Engineer: The target is the HicB-like antitoxin of toxin-antitoxin system domain-containing protein from Bacillota.

Target sequence: MKIVYPIIISKTSDQTVPYFVSIPDIEGMTQGKDIDDAIQMARDYIGLNIIDKQDNNLDVPNSNYTLPSAENSDVVTLVDVDIDEYRRKNDFKTIKKTLTIPNYLNKLGKENNINFSELLTTALKKELHV

Starting minibinder: MSSLEKMKELVALIAEVVKNGGKIDPEKAKRIIELERELEAEDGDYATLIRILAKLAKEAVSVVEKGGDLNSLRAWADQAERLLDRAEAAQ

This is the structural model for those sequences.
Amino acid sequence: MKIVYPIIISKTSDQTVPYFVSIPDIEGMTQGKDIDDAIQMARDYIGLNIIDKQDNNLDVPNSNYTLPSAENSDVVTLVDVDIDEYRRKNDFKTIKKTLTIPNYLNKLGKENNINFSELLTTALKKELHV
Amino acid sequence: MSSLEKMKELVALIAEVVKNGGKIDPEKAKRIIELERELEAEDGDYATLIRILAKLAKEAVSVVEKGGDLNSLRAWADQAERLLDRAEAAQ
């Protein structure tokens, strides 16, 4: 699924991160060090926002190809995000998983200061050849 | 307390609102309001980031008080730590 939204990039007086980004269709905001960074940050926010809407069964605003009115010095552009590609690239989020293990292994693991999450992650990577 | 320290505390509190499904202790909700007001009163190097975080703080308080959609807060929580790390590294 590909989605397209207009963004408005405004220059501010902030010398460290001078560009403010508005994404009106999702009431989104971000910032960037330059125009290239601002566009990339906007794509990232759109991806996160739309994935969250999908995962929570919220309505996703339709693509909008209409450029809004903006101040003379603003940059107004359309950005596209491939939501399926964004999901694949950003699916490294750590989650909590409740599991059941034999009590004797739990006790021995605690006595030996085993990091259960790290051990499980390593074992899964090995089993899945990743 | 520096602006960066205030912003880090504010982002942590907003992340807690998200983690708790739009709820937080009343004392912490008051702290969000205090931090937002203190940051907006400051004039300095982080003006763009403060503008963004102040709006999110107001949104978080509204969700805590009135309920509502957490979508924007959830999406921003992951990105806010990156923005703070970038601001801290520039120091």
């Amino acid at each position: 699924m590909k989605i397209v939204y207009p963004i408005i990039i405004s220059k501010t007086s902030d010398q460290t991160v001078p560009y403010f980004v508005s994404i009106p269709d999702i009431e989104g905001m971000t910032q960037g060090k330059d125009i290239d960074d601002a566009i990339q940050m906007a794509r990232d926010y759109i991806g996160l926002n739309i994935i969250d809407k999908q995962d929570n069964n919220l309505d996703v605003p339709n693509s909008n190809y209409t450029l809004p009115s903006a101040e003379n010095s603003d940059v107004v552009t359309l950005v596209d995000v491939d939501i399926d590609e964004y999901r694949r690239k950003n699916d490294f989020k750590t989650i909590k998983k409740t599991l059941t293990i034999p009590n004797y292994l739990n006790k021995l693991g605690k006595e030996n200061n085993i990091n259960f999450s790290e051990l499980l992650t390593t074992a899964l990577k090995k089993e899945l050849h990743v | 307390m520096s602006s960066l320290e205030k912003m880090k505390e504010l982002v942590a509190l907003i992340a807690e609102v998200v983690k708790n499904g739009g709820k937080i202790d009343p004392e912490k909700a008051k702290r969000i309001i205090e931090l937002e007001r203190e940051l907006e009163a400051e004039d300095g190097d982080y003006a763009t980031l403060i503008r963004i975080l102040a709006k999110l703080a107001k949104e978080a308080v509204s969700v805590v008080e009135k309920g509502g959609d957490l979508n924007s807060l959830r999406a921003w929580a992951d990105q806010a730590e990156r923005l703070l790390d970038r601001a801290e590294a520039a120091q």

Analyst: None of these binders has been made or assayed, so all structures and outcomes are predictions.

Engineer: The first trial swaps A to S at position 90, in the binder's helix 4. What happens?

Analyst: It ranks far worse than the start. A90 only grazes the target's T16, yet with serine the binder has no reliable placement. So faint a contact doesn't explain the loss.

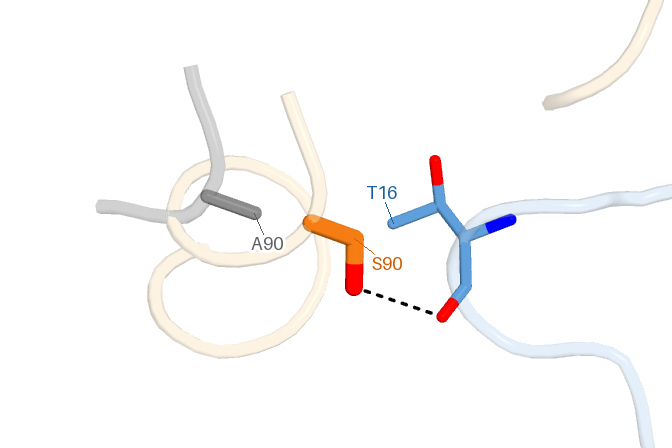
A to S at position 90, with the old side chain gray, the new one orange and target T16 blue. Here and below, any dashes link polar atoms that lie close in one sampled model; the description keeps to bonds found in a majority of the models.

Engineer: What about A to R at position 75 with W to N at position 76, in the same helix?

Analyst: The modelled interaction gets much stronger. A75 rests against the target's Y45, L48 and N49, whereas R75 lies along N49, D52 and K53, forming a salt bridge to D52 despite K53's nearby positive charge. W76 packs against target T30 and Y45, while N76 hydrogen-bonds to Y45. The binder also shifts, gaining contacts with the target loop at T12 and D14 and losing some elsewhere. The new polar pairings may suit this target helix, but neither swap can take sole credit. Both carry forward in the best design so far.

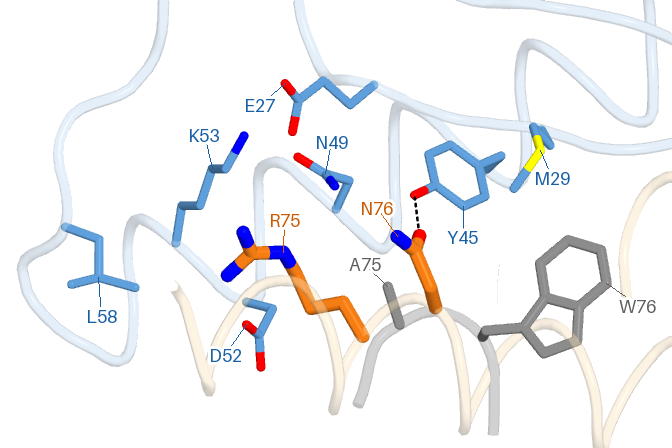
A to R at position 75 and W to N at position 76, near target Y45, N49, D52 and K53.

Engineer: From there, how does R to H at position 75 fare?

Analyst: It is a poorer predicted binder. H75 touches the target's Y45 and L48 and hydrogen-bonds to N49, but the salt bridge to D52 goes, as does binder Q79's bond to target T30. Shorter and mostly uncharged, histidine seems only a partial substitute.

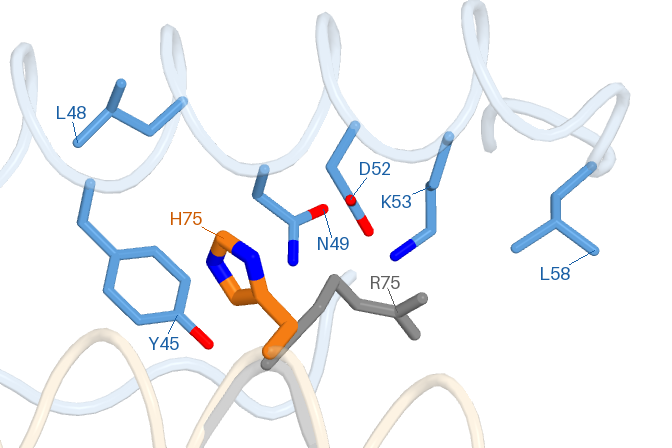
R to H at position 75, among target Y45, L48, N49 and D52.

Engineer: In helix 3, what about T to Y at position 48 plus K to L at position 55?

Analyst: The pair is predicted to be very harmful. T48 hydrogen-bonds with the target's T12, D14 and V17 and nestles against F20 and Q31, while K55 leans on target M29. The variant finds no dependable binding position, and this trial alone can't apportion the blame.

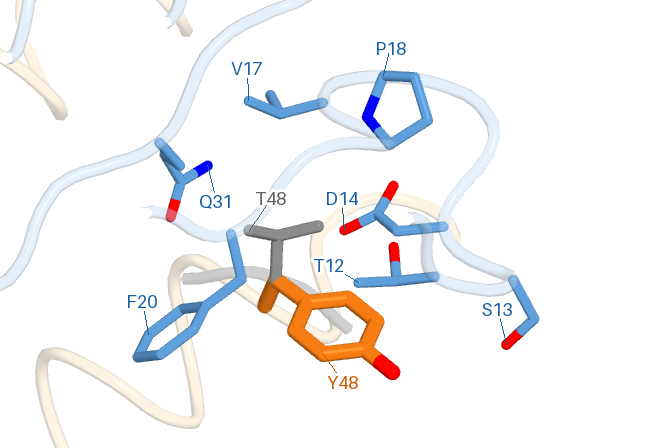
T to Y at position 48, beside target T12, D14, V17 and F20.

Engineer: And E to Q at position 40, in helix 2?

Analyst: The ranking hardly moves. Neither side chain keeps a contact with the target, which probably explains why the charge matters little. The swap isn't kept.

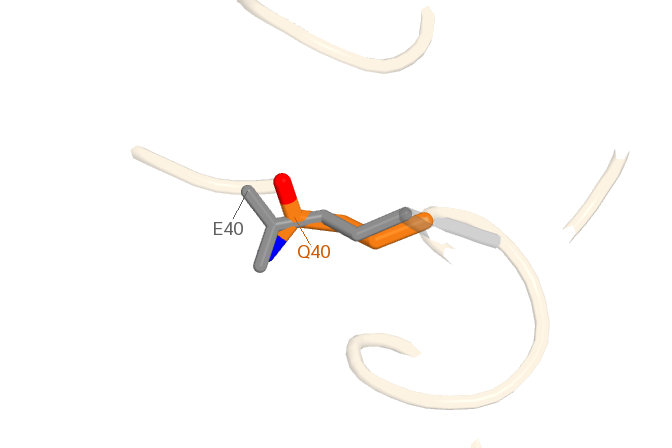
E to Q at position 40, with no target residue close enough to draw.

Engineer: What does R to F at position 86, in helix 4, do?

Analyst: It is expected to reduce affinity sharply. R86 forms a salt bridge with the target's D37 and lies against M41, close to the like-charged K33. With phenylalanine, no convincing complex emerges. A rigid, uncharged ring probably suits this charged patch poorly.

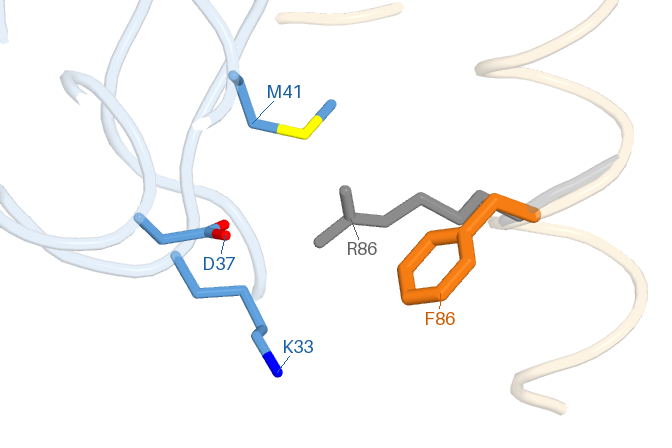
R to F at position 86, laid onto the earlier design's pose near target K33, D37 and M41.

Engineer: What if T to Y at position 48 comes alone?

Analyst: It ranks far worse, with no reliable placement, so this swap is damaging even without the change at 55. Threonine fits between the target's T12 loop, F20 and Q31, where tyrosine is probably too bulky to preserve the hydrogen bonds.

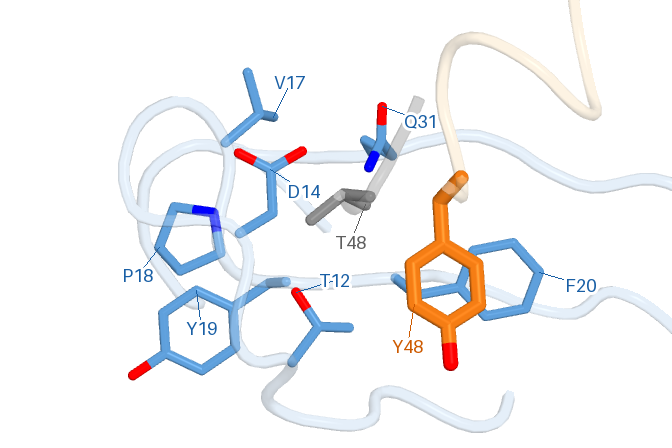
T to Y at position 48, with target T12, V17, F20 and Q31.

Engineer: How about L to N at position 83, in helix 4?

Analyst: That is predicted to be harmless, with no real gain. N83 retains leucine's packing against target Q31 and adds hydrogen bonds to T30 and Q31. However, binder I52 loses contact with Q31, and binder Q79 loses its bond to T30. These changes may cancel out, and L83 stays.

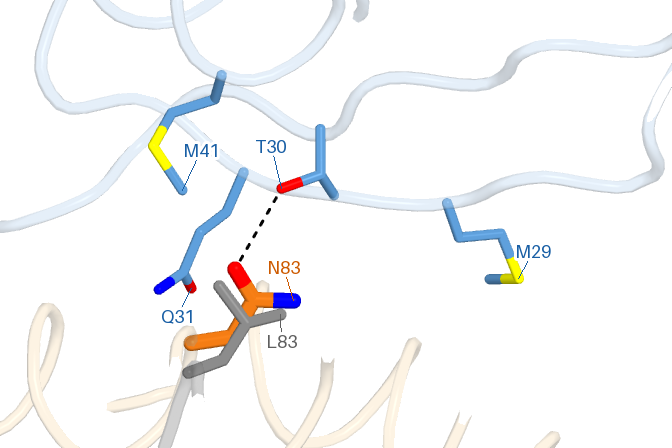
L to N at position 83, facing target M29, T30, Q31 and M41.

Engineer: What comes of R to G at position 75?

Analyst: The modelled interaction gets much weaker. Glycine just brushes target Y45, giving up arginine's packing and its salt bridge with target D52. Glycine's flexibility may also loosen helix 4.

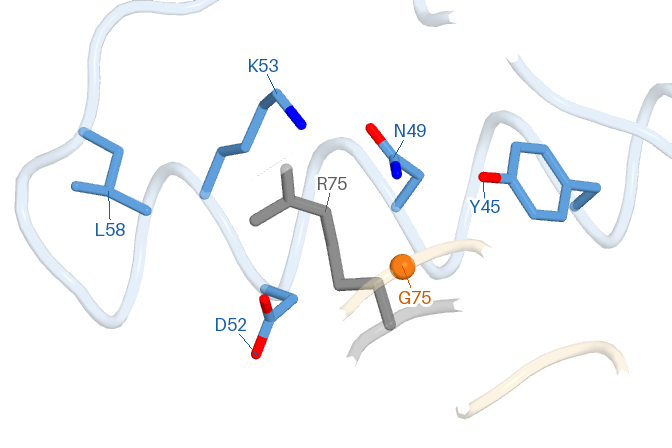
R to G at position 75, opposite target Y45, N49, D52 and K53.

Engineer: Suppose G to Y at position 44, in a binder loop, accompanies T to Y at position 48?

Analyst: That makes a far poorer predicted binder. G44 skims the target's S13 and D14, and with both tyrosines the binding position becomes uncertain. Y48 does that alone, so all we learn about Y44 is that it offers no rescue.

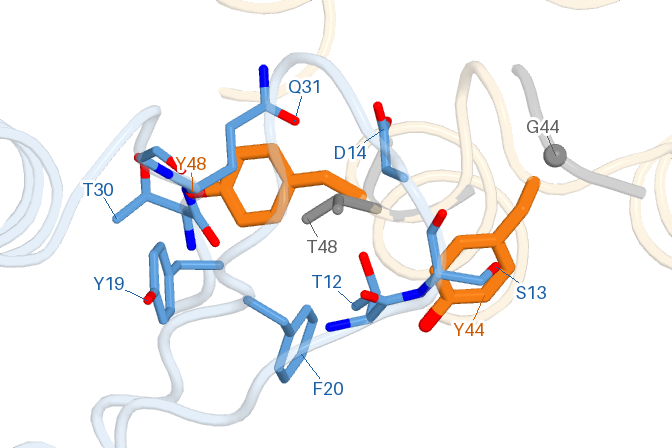
G to Y at position 44 and T to Y at position 48, laid onto the earlier design's pose near target S13, D14 and F20.

Engineer: And R to E at position 75?

Analyst: Expected affinity falls steeply, and no trustworthy complex forms. Arginine pairs with the target's D52, whereas glutamate would bring a negative charge toward that acid. Repulsion plausibly outweighs any attraction to the neighbouring target K53.

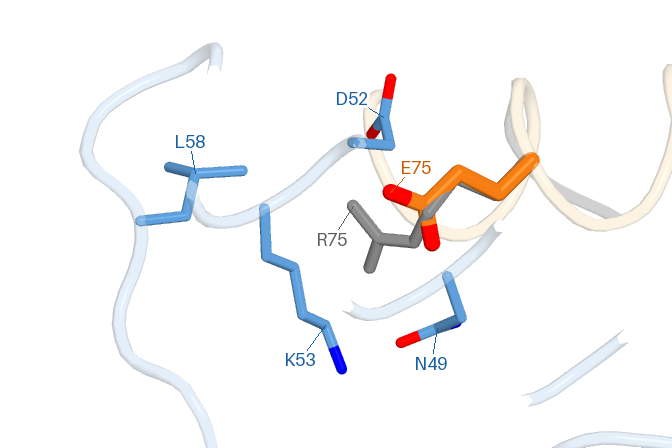
R to E at position 75, laid onto the earlier design's pose beside target N49, D52 and K53.

Engineer: Next door, what about N to V at position 76?

Analyst: It is predicted to be very harmful, leaving the binder's placement unresolved. N76 hydrogen-bonds to target Y45, which valine's side chain cannot do. Valine's branching also tends to suit helices poorly, and either effect could contribute.

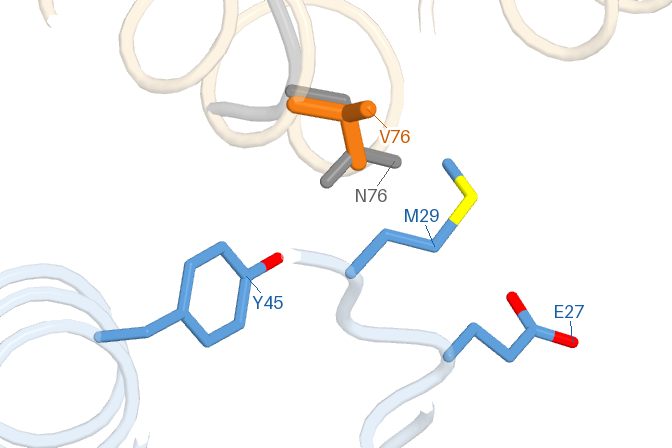
N to V at position 76, laid onto the earlier design's pose by target E27, M29 and Y45.

Engineer: How does T to N at position 48 compare?

Analyst: It ranks about level with the best design so far. N48 preserves the hydrogen bonds to the target's T12, D14 and V17 and still touches F20 and Q31. Elsewhere, bonds to target T16 and E27 appear, while binder I52 and L83 lose their contacts with Q31. A small polar residue appears sufficient here. T48 is retained.

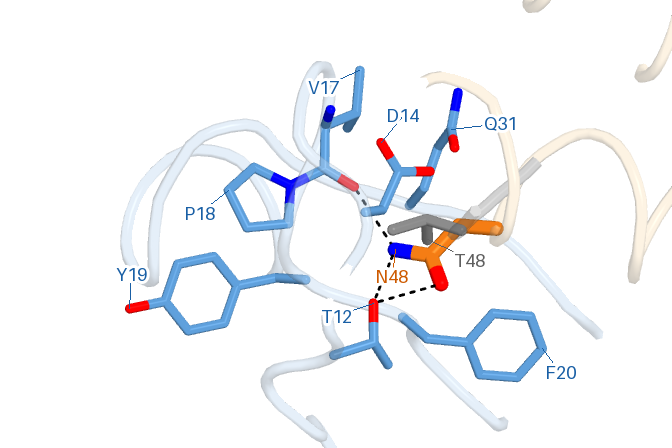
T to N at position 48, surrounded by target T12, D14, V17, F20 and Q31.

Engineer: What follows from Q to L at position 79, in helix 4?

Analyst: The modelled interaction weakens greatly, with no settled arrangement. Q79 hydrogen-bonds to the target's T30 and the backbone of M29, and rests on Y45. Leucine could offer packing, but would probably leave those polar groups on the strand without a partner.

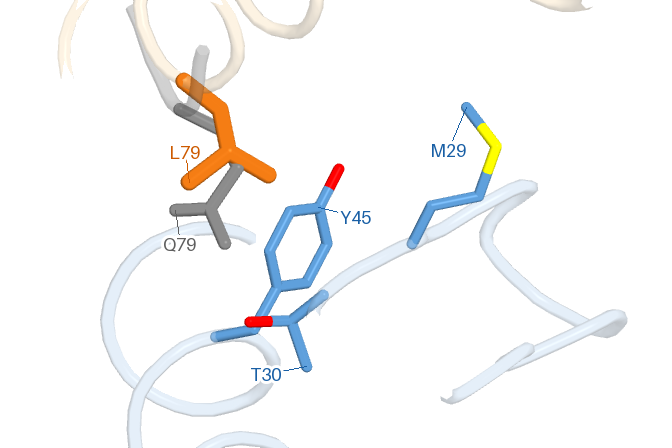
Q to L at position 79, near target M29, T30 and Y45.

Engineer: And T to Q at position 48 together with Q to P at position 79?

Analyst: This pair ranks far worse and can't be placed with confidence. Glutamine may be too long for threonine's niche by the target's T12 loop, while proline removes the amide that bonds to target M29 and T30 and may kink helix 4. Their effects can't be separated.

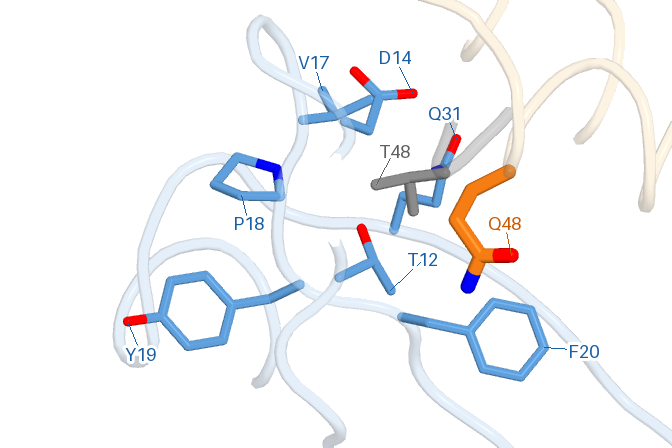
T to Q at position 48, alongside target T12, D14, V17 and F20.

Engineer: What about R to K at position 51, in helix 3?

Analyst: It is expected to enhance affinity, and K51 joins the best design so far. Both residues lie against the target's F20. Lysine's slimmer tip may fit more easily, but the contacts show no difference that explains the gain.

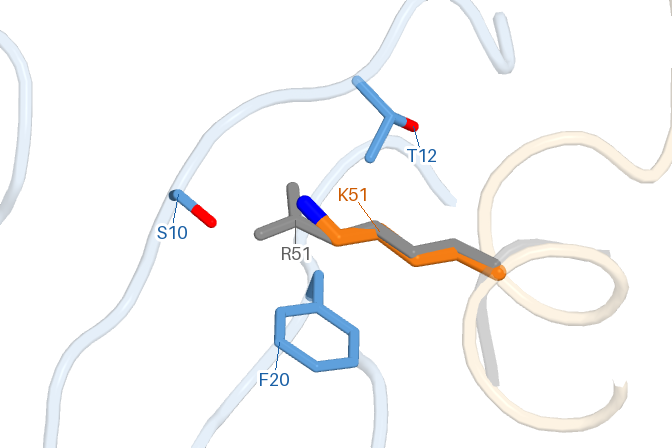
R to K at position 51, next to target S10, T12 and F20.

Engineer: With K51 in place, how does D to Y at position 78, in helix 4, do?

Analyst: It is a much poorer predicted binder. D78 has no lasting target contact, and Y78 only grazes target F92. The binder shifts, however. Its R82 trades packing on target L48 for a salt bridge with D44, its T48 loses a backbone bond to target D14, and its K55 leaves target F20. The large ring may disturb how both helices sit.

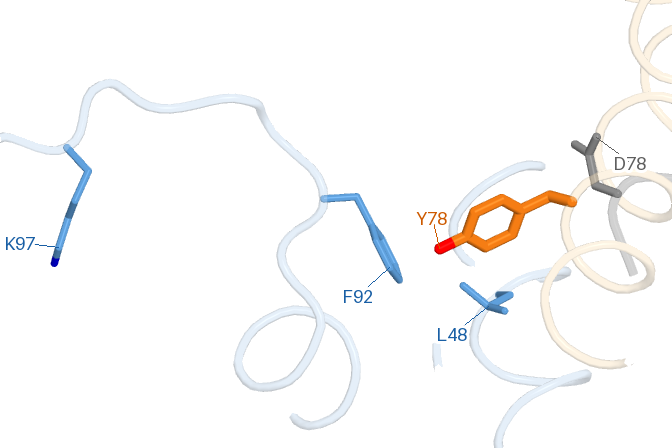
D to Y at position 78, with target L48, F92 and K97.

Engineer: And R to M at position 74, a turn earlier?

Analyst: That is predicted to be strongly harmful. R74 forms a salt bridge with target D52, while methionine makes no stable contact. Binder R75 also loses packing against target N49 and D52, and binder N71 against target L58. This suggests R74 helps hold its neighbours against the target.

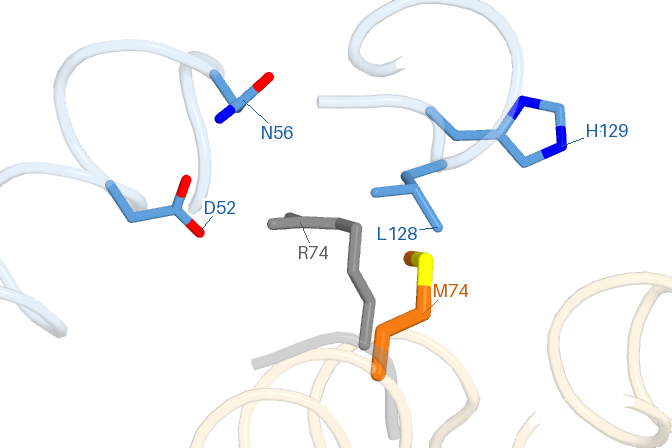
R to M at position 74, near target D52 and N56.

Engineer: What does D to Q at position 43, in the loop before helix 3, do?

Analyst: It ranks better and is kept. D43 lightly touches target S13, and Q43 has no persistent partner. Removing a negative charge near the target loop bearing D14 might help, though the contacts don't establish a cause.

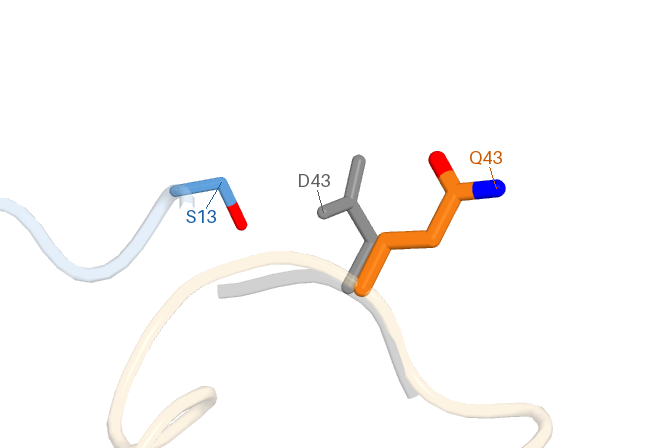
D to Q at position 43, beside target S13.

Engineer: Which design ranks best overall?

Analyst: The one combining D to Q at position 43, R to K at position 51, A to R at position 75 and W to N at position 76. It is a far better predicted binder than the start, and its interface is modelled with confidence.

Its sequence: MSSLEKMKELVALIAEVVKNGGKIDPEKAKRIIELERELEAEQGDYATLIKILAKLAKEAVSVVEKGGDLNSLRRNADQAERLLDRAEAAQ

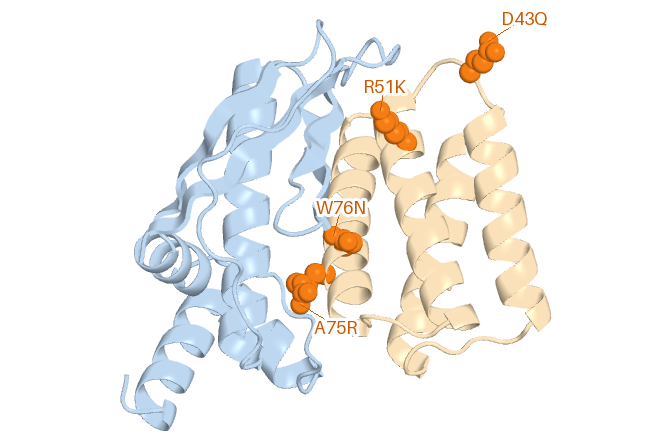
The whole final complex, with the target pale blue, the binder pale orange and side chains that differ from the start as orange spheres.

Engineer: So what does this target want from a binder?

Analyst: The predictions favor an interface carried by helices 3 and 4. On helix 3, position 48 suits a small polar residue, threonine or asparagine, that bonds to the target loop at T12, D14 and V17. Lysine is preferred to arginine at 51, against target F20. Binder I52 and K55 cover target F20 and M29, though neither is varied alone.

On helix 4, they favor arginines at 74 and 75 to pair with target D52, and amides at 76 and 79 to hydrogen-bond with target Y45 and T30. Arginine outranks phenylalanine at 86, beside target M41, while 83 accepts leucine or asparagine. In the binder's loop, glutamine ranks above aspartate at 43.

They argue against tyrosine at 48 or 78, losing the positive charge at 74 or 75, and hydrophobic replacements for the amides at 76 and 79. Serine at 90 also ranks poorly, so a position with little target contact is not necessarily free to change.